# Side-chain replacements in an antibody Fv against a Mesonia META domain-containing protein

The target was a META domain-containing protein from Mesonia: MKNIGLVLIVMVFSVFGCKSPKEAVAELQSGKYDIVSINGEEIDDKAQVDINFNTEASRVTGSAGCNKYTASYTVENGMLEVKQAAVTKMSCMFMSIETQFLKAMSQVKSYKYKEDMILLLDENKNVILKGKK

The starting Fv, numbered sequentially along each chain, was: VH: DVQLQESGPSLVKPSQTLSLTCSVTGDSIALKQWSWIRKFPGNRLEYMGYVLAEDVTDYNPSLKSRISITRDTSKNQYYLDLNSVTTEDTATYYCANEGLDYWGQGTLVTVSA VL: DIVLTQSPATLSVTPGNSVSLSCRASQSVENALHWYQQKSHESPRLLIKYASELHSGIPSRFSGSGSGTDFTLSINSVETEDFGMYFCQQFFNGRVTFGGGTKLEIK

Folding the sequences together gives this model.
Amino acid sequence: MKNIGLVLIVMVFSVFGCKSPKEAVAELQSGKYDIVSINGEEIDDKAQVDINFNTEASRVTGSAGCNKYTASYTVENGMLEVKQAAVTKMSCMFMSIETQFLKAMSQVKSYKYKEDMILLLDENKNVILKGKK
Amino acid sequence: DVQLQESGPSLVKPSQTLSLTCSVTGDSIALKQWSWIRKFPGNRLEYMGYVLAEDVTDYNPSLKSRISITRDTSKNQYYLDLNSVTTEDTATYYCANEGLDYWGQGTLVTVSA
Amino acid sequence: DIVLTQSPATLSVTPGNSVSLSCRASQSVENALHWYQQKSHESPRLLIKYASELHSGIPSRFSGSGSGTDFTLSINSVETEDFGMYFCQQFFNGRVTFGGGTKLEIK
């Protein structure tokens, strides 16, 4: 009786333990990525949308299409939250892409690396931004 | 709503650094773009640049390495430093908000020996 | 950089008459163009936003038109307080620039 109850607890713990190690997440590294897709759609590369992480200052900067932006972020155990961005006030032909990008950035909850790409994910683990390099 | 006020010296000698302060009331400077513009004798306006944050600024290429725009969010102020001035830098200097719809009163700076 | 060319450089008008001021951009700025008035000893005053939107508190005798490269500021029935400098300003695609200005003076 004691051995059966102990085995059941170990099996339950082993199942949850196996799922937990998949979150052995690479640390967020400083660097610049060019955004190639927003919410699954490729964007015009002339828009020049990018993300530059500075992990020493916990800040992200870049071009959102028409405007430059900067924001603070928090990162903990693979979870990433980008705070409200400060954005310049210029106009150009890429305002629609910029609006989509800034909205997507506000929805980021986690990240993962794939080769030379960073994937930014929402709370449902959908890839909402892909950055290359 | 938003009020901007320039302050600083009215006379600067050639080769020195021109330093101006813009004091902002009625809005926080922390999440918005803030600009410096100058008007030369003869009524030509020149956009000098902006600060959005410590890590995001942009400057008119004609001013290149001579210009620095910085801020202090705890004082709600931002600053212009223009190095190595000449008499051609004599102008009225304005600070302005992100939409350029609120301007300071302007301060005349004369560069003269 | 985008160059804004204003013409004429000086425009003399009798109060009560109407005038039009021209601003031409070296490349398309779409509607990203503002118009300012600056009277002597005053700061620039925003008149028209986005080529054609009248700014709050500006008299309706001011209007703007155009898009792309050719823009016009119109003043119907010029009043004595309207004399001074007028500037166009663009904010398209990277960096703000101003036109050279048009001086509106009494004839």

All structures and changes in binding were predicted by computation, and none was confirmed by measurement.

## Contacts with target residues 88–92

The first mutant, heavy-chain Tyr50→Arg / light-chain Gly94→Pro, was predicted to bind far worse than the starting design. Tyr50 had rested against target Thr88, and Gly94 had grazed target Met90. The mutant could not be placed reliably, so a positive charge near target Lys89 and a stiffened loop remained only possible causes.

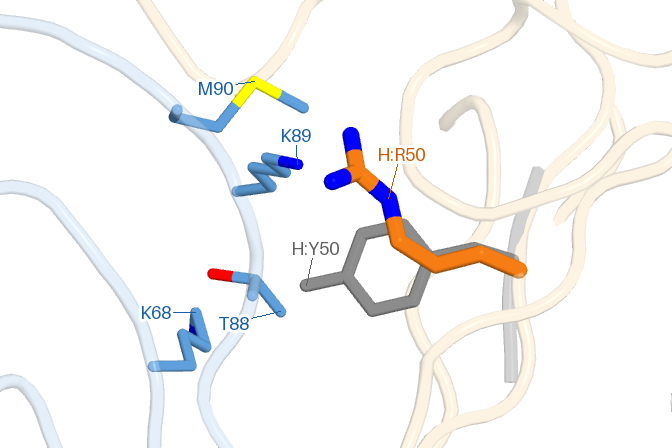
Heavy-chain Tyr50→Arg is laid onto the earlier pose near target Lys68, Thr88, Lys89 and Met90, with the old side chain gray, the new one orange and target residues blue. Each close-up shows one of several predicted models, with close polar atoms joined by dashes; only those that persist from model to model count as bonds in the text.

Heavy-chain Gly99→Asp / light-chain Phe92→Ile / light-chain Val96→Ile was expected to bind much more tightly, and it became the working design. Where glycine had scarcely reached target Lys89, Asp99 formed a salt bridge, a plausible source of the gain. Ile92 kept target Ser91 but lost Cys92. Ile96 lay against target Met90 as valine had, and heavy-chain Tyr50 now joined it there.

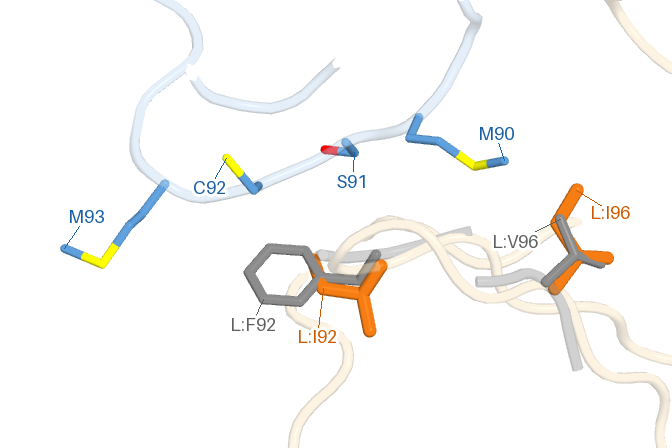
Light-chain Phe92→Ile / Val96→Ile is shown with target Met90, Ser91, Cys92 and Met93.

With heavy-chain Asp99→Gly / light-chain Gly94→Lys / light-chain Ile96→Val, modelled binding dropped sharply, and the working design stood. The salt bridge to target Lys89 disappeared, while Lys94 only brushed target Gln48 and Met90. Val96 still met Met90, but heavy-chain Tyr50 no longer did. The result supported a role for Asp99 without isolating it.

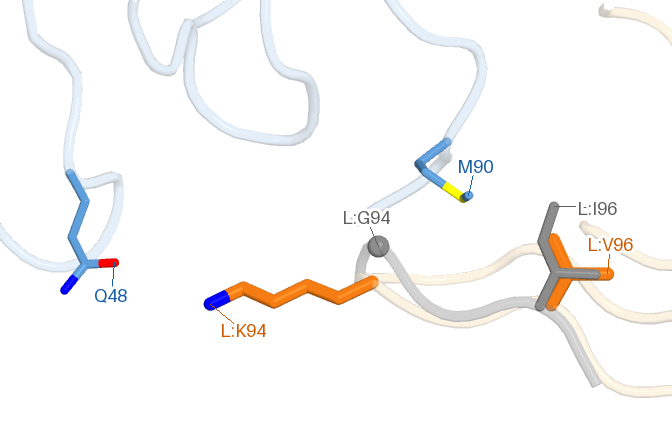
Light-chain Gly94→Lys / Ile96→Val is shown with target Gln48 and Met90.

Grafting heavy-chain Tyr50→Leu / light-chain Phe91→Asp onto the working design loosened its predicted grip, and the pair was set aside. Leu50 retained target Thr88 but lost Met90. Asp91 preserved the backbone hydrogen bond to target Ser91 but gave up the ring's packing against Met90 and Ser91. Stripping two aromatic rings from around the methionine probably outweighed new heavy-chain contacts with target Lys68 and Lys89.

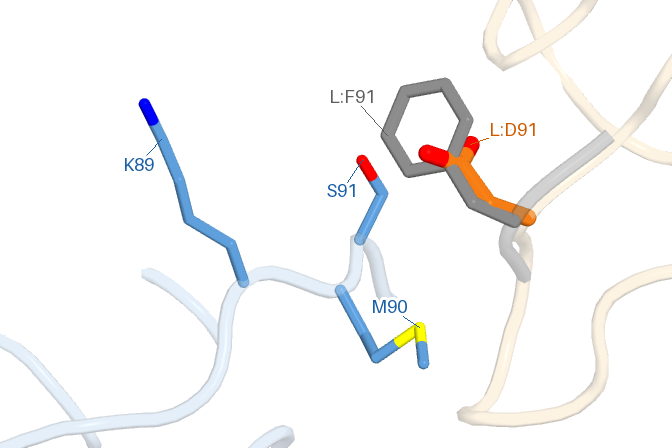
Light-chain Phe91→Asp is shown with target Lys89, Met90 and Ser91.

In the light-chain Phe91→Tyr / Gly94→Asn mutant, computed binding suffered, and neither replacement was kept. Tyr91 reproduced the phenylalanine's contacts, Asn94 lightly touched target Cys66 as well as Met90, and heavy-chain Asp58 gained a salt bridge to target Lys68. These contacts did not explain the decline.

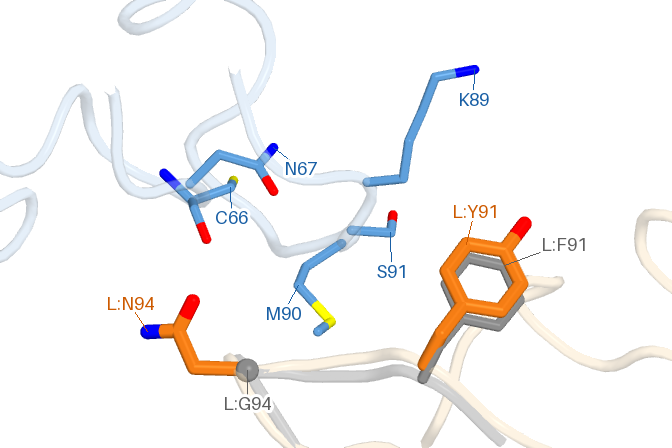
Light-chain Phe91→Tyr / Gly94→Asn is shown with target Cys66, Lys89, Met90 and Ser91.

## CDR-H2 and the target strands

When heavy-chain Lys32→Leu / Leu52→Phe was introduced, predicted binding weakened, leaving the working design unchanged. Neither residue at position 32 made a lasting contact. Phe52 kept the leucine's contacts with target Thr70, Ala86, Val87 and Thr88 and added Lys68 and Tyr69. However, heavy-chain Asp55 lost its bonds to target Arg59 and Thr70, and heavy-chain Glu54 took over the arginine. The larger ring may have displaced the loop.

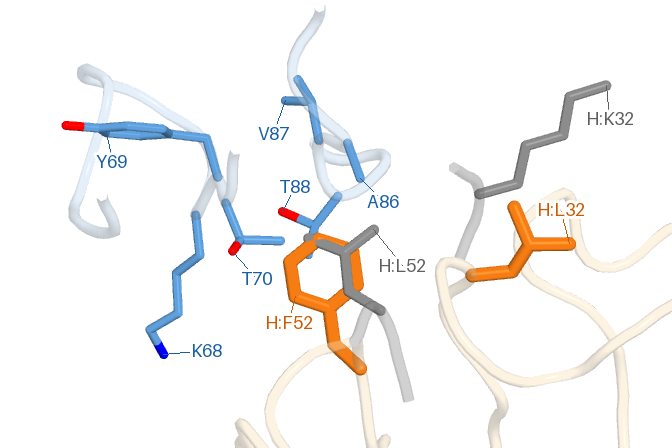
Heavy-chain Lys32→Leu / Leu52→Phe is shown with target Lys68, Tyr69, Thr70 and Ala86 to Thr88.

Heavy-chain Asp58→Ser / light-chain Asn93→Ile was predicted to bind far worse than the working design and was discarded. Ser58 lost the aspartate's marginal contact with target Lys68. Ile93 kept the backbone hydrogen bond to target Ser91 and added packing against Cys66 and Cys92. Yet heavy-chain Asp55 again lost target Arg59 and Thr70, and heavy-chain Tyr50 left target Met90, suggesting that the local gain came with a poorer overall fit.

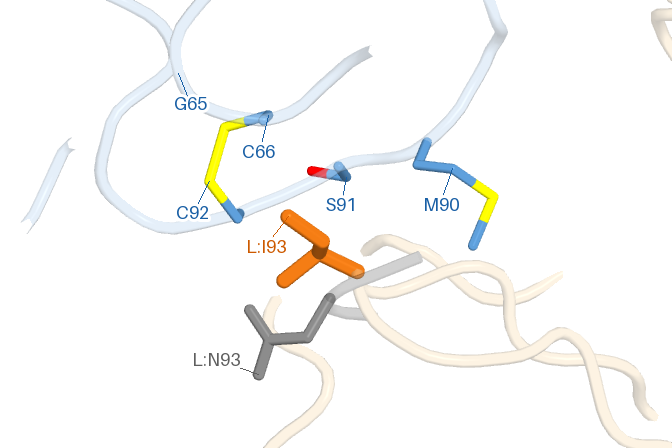
Light-chain Asn93→Ile is shown with target Cys66, Met90, Ser91 and Cys92.

The heavy-chain Ala53→Val / Asp55→Glu / Asp99→Leu mutant was expected to bind much less tightly and was not retained. It yielded no trustworthy model of the complex. Ala53 had only skirted target Arg59 and Thr70, whereas Asp55 had bonded to both and Asp99 had paired with target Lys89. Leucine cannot form that salt bridge, although crowding from the two enlarged CDR-H2 residues could also have contributed.

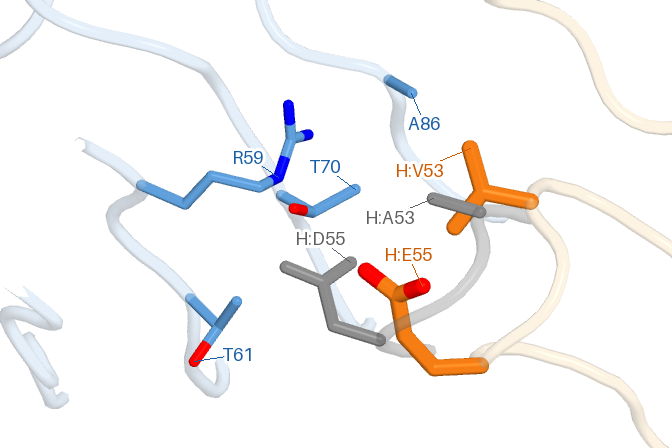
Heavy-chain Ala53→Val / Asp55→Glu is shown with target Arg59, Thr61, Thr70 and Ala86.

## CDR-L3 and the target loop

With light-chain Ile92→Phe / Ile96→Arg, modelled binding rose sharply, and this mutant became the working design. The restored Phe92 reached target Cys92 as well as Ser91, and light-chain Asn93 also gained Cys92. Arg96 kept the packing against target Met90 and added a hydrogen bond to the Lys89 backbone. Arginine can offer both a nonpolar stem and a hydrogen-bonding tip, which may have suited this site. The gain, which belonged to the pair, came although heavy-chain Tyr50 lost target Met90.

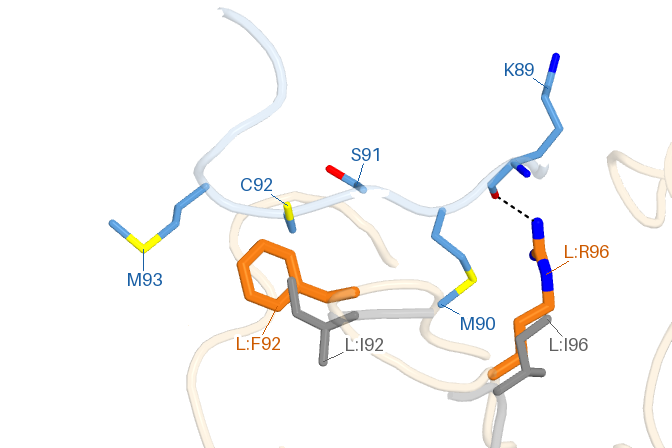
Light-chain Ile92→Phe / Ile96→Arg is shown with target Lys89, Met90, Ser91 and Cys92.

Adding heavy-chain Glu98→Tyr / light-chain Glu30→Val / light-chain Arg96→Tyr greatly loosened the predicted grip, so the working design stood. Tyr96 made the same contacts as arginine, and Tyr98 lay against target Lys89 as glutamate had. Val30 lost only faint contacts with target Cys92 and Met93, and heavy-chain Asp55 slipped from target Thr61. These small changes hardly explained the result, though removing a negative charge beside Lys89 may have mattered.

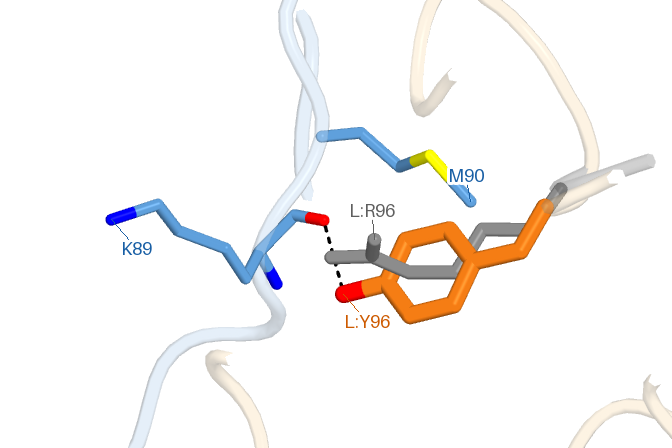
Light-chain Arg96→Tyr is shown with target Lys89 and Met90.

## Heavy-chain positions 50–56 and their partners

For heavy-chain Leu52→Gln / light-chain Arg95→Leu, computed binding suffered severely, and the mutant was dropped. No dependable binding geometry emerged. Arg95 had been only at the fringe of target Met90, but Leu52 had filled a patch formed by target Tyr69, Thr70, Ala86, Val87 and Thr88. A polar amide there may have been costly to bury.

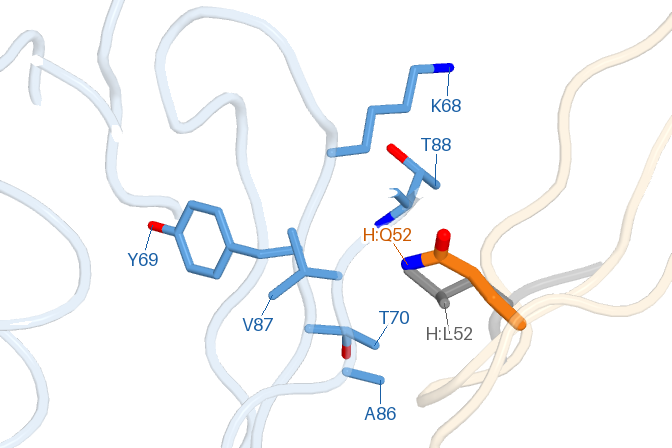
Heavy-chain Leu52→Gln is laid onto the earlier pose near target Tyr69, Thr70 and Ala86 to Thr88.

When heavy-chain Leu52→His / Asp55→Thr was introduced, predicted binding was greatly weakened, and the working design was retained. Again the complex could not be modelled reliably. Histidine put a polar ring in the leucine's place, and threonine lacked the charge that had paired with target Arg59. Either could have been responsible.

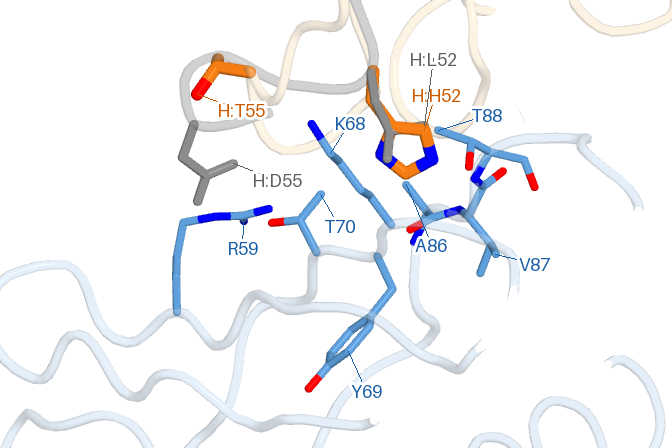
Heavy-chain Leu52→His / Asp55→Thr is laid onto the earlier pose near target Arg59, Tyr69, Thr70 and Ala86 to Thr88.

Heavy-chain Gln33→Asp / heavy-chain Val56→Ile / light-chain Arg95→Leu was predicted to bind far worse and was rejected. Asp33 preserved the contacts with target Thr88 and the Lys89 backbone, and Leu95 stayed peripheral. Ile56 kept target Lys68 and Thr70 but lost Thr61. Nearby, heavy-chain Leu52 withdrew from target Tyr69 and Thr70, and heavy-chain Asp55 from target Arg59. The extra bulk at position 56 may have unseated CDR-H2, although Leu95 had now appeared in two weaker mutants.

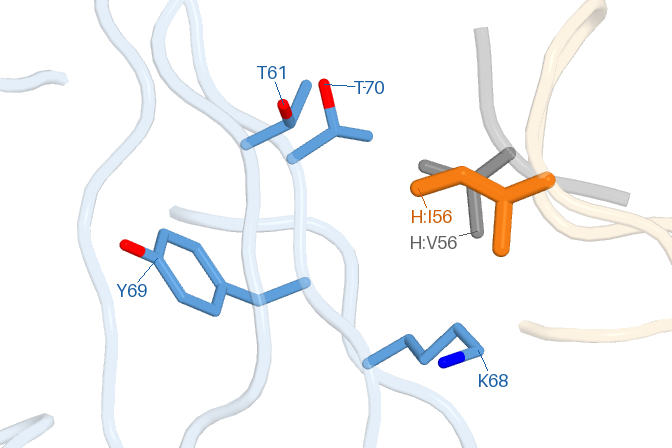
Heavy-chain Val56→Ile is shown with target Thr61, Lys68, Tyr69 and Thr70.

The heavy-chain Leu31→Phe / heavy-chain Asp55→Glu / light-chain Phe92→Leu mutant was expected to bind much less tightly and was not carried forward. Glu55 reproduced the aspartate's contacts with target Arg59, Thr61 and Thr70. Phe31 kept target Gln84 but lost Ala86. Leu92 merely skimmed the target loop that phenylalanine had packed against, and light-chain Asn93 lost target Cys92. Poorer packing at these two sites was the more evident explanation.

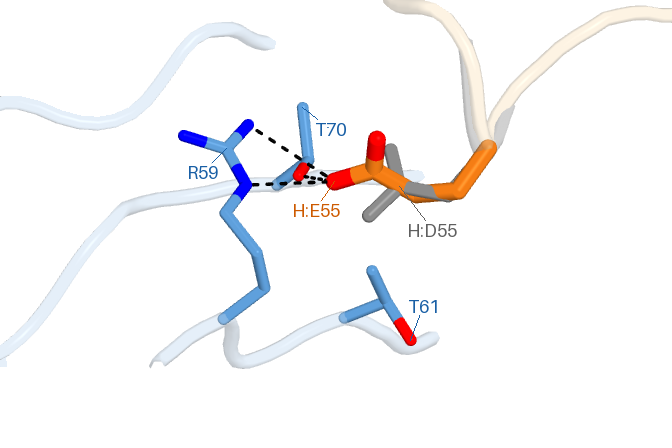
Heavy-chain Asp55→Glu is shown with target Arg59, Thr61 and Thr70.

With heavy-chain Tyr50→Lys / Asp55→Ser / Asp99→Thr, modelled binding fell steeply, and the working design remained. The mutant had no reliable placement on the target. It lacked both carboxylates that had paired with target Arg59 and Lys89, and it put a positive charge where tyrosine had met target Thr88. All three replacements probably worked against this basic surface.

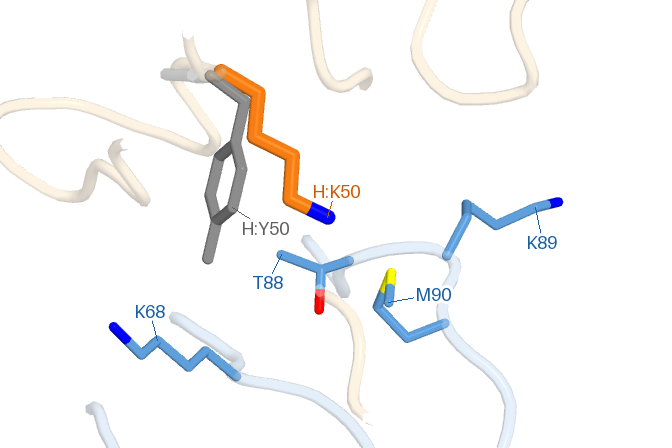
Heavy-chain Tyr50→Lys is laid onto the earlier pose near target Lys68, Thr88, Lys89 and Met90.

## What the target wants from a binder

The best design carried heavy-chain Gly99→Asp / light-chain Val96→Arg and was predicted to bind far better than the starting Fv: VH: DVQLQESGPSLVKPSQTLSLTCSVTGDSIALKQWSWIRKFPGNRLEYMGYVLAEDVTDYNPSLKSRISITRDTSKNQYYLDLNSVTTEDTATYYCANEDLDYWGQGTLVTVSA VL: DIVLTQSPATLSVTPGNSVSLSCRASQSVENALHWYQQKSHESPRLLIKYASELHSGIPSRFSGSGSGTDFTLSINSVETEDFGMYFCQQFFNGRRTFGGGTKLEIK

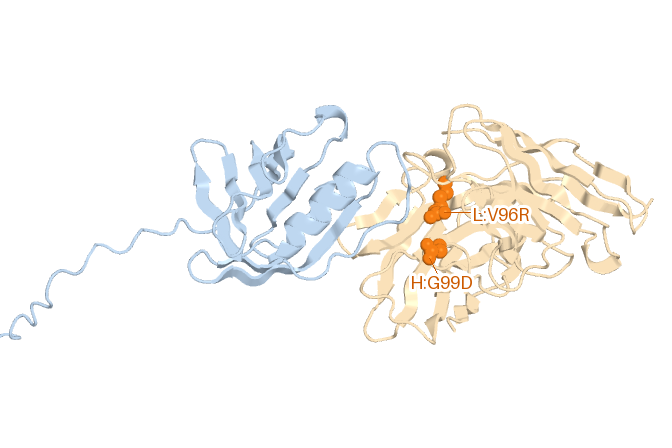
The final complex is shown with the target pale blue, the binder pale orange and side chains that differ from the start as orange spheres.

Because replacements always came in groups, preferences at single positions are inferences. The predictions favored acidic partners for the target's basic residues: heavy-chain Asp55 for target Arg59, and heavy-chain Asp99 and Glu98 beside target Lys89. They also favored compact nonpolar side chains at heavy-chain Leu52 and Val56 against the target strands, with heavy-chain Leu31 on target Ala86 and heavy-chain Gln33 and Tyr50 on target Thr88.

Along target residues 89–92, the favored light chain offered aromatic packing from Phe91 and Phe92, backbone hydrogen bonds from positions 91 and 93, and Arg96, which both packed on target Met90 and bonded to the Lys89 backbone.

The predictions argued against removing the heavy-chain acids, placing a positive charge at heavy-chain 50, putting polar or larger residues at heavy-chain 52, and adding bulk at heavy-chain 53 or 56. Every mutant that replaced light-chain Gly94 or Arg95 also fared worse. Extra contacts at one residue were not favored when the rest of the interface lost its fit.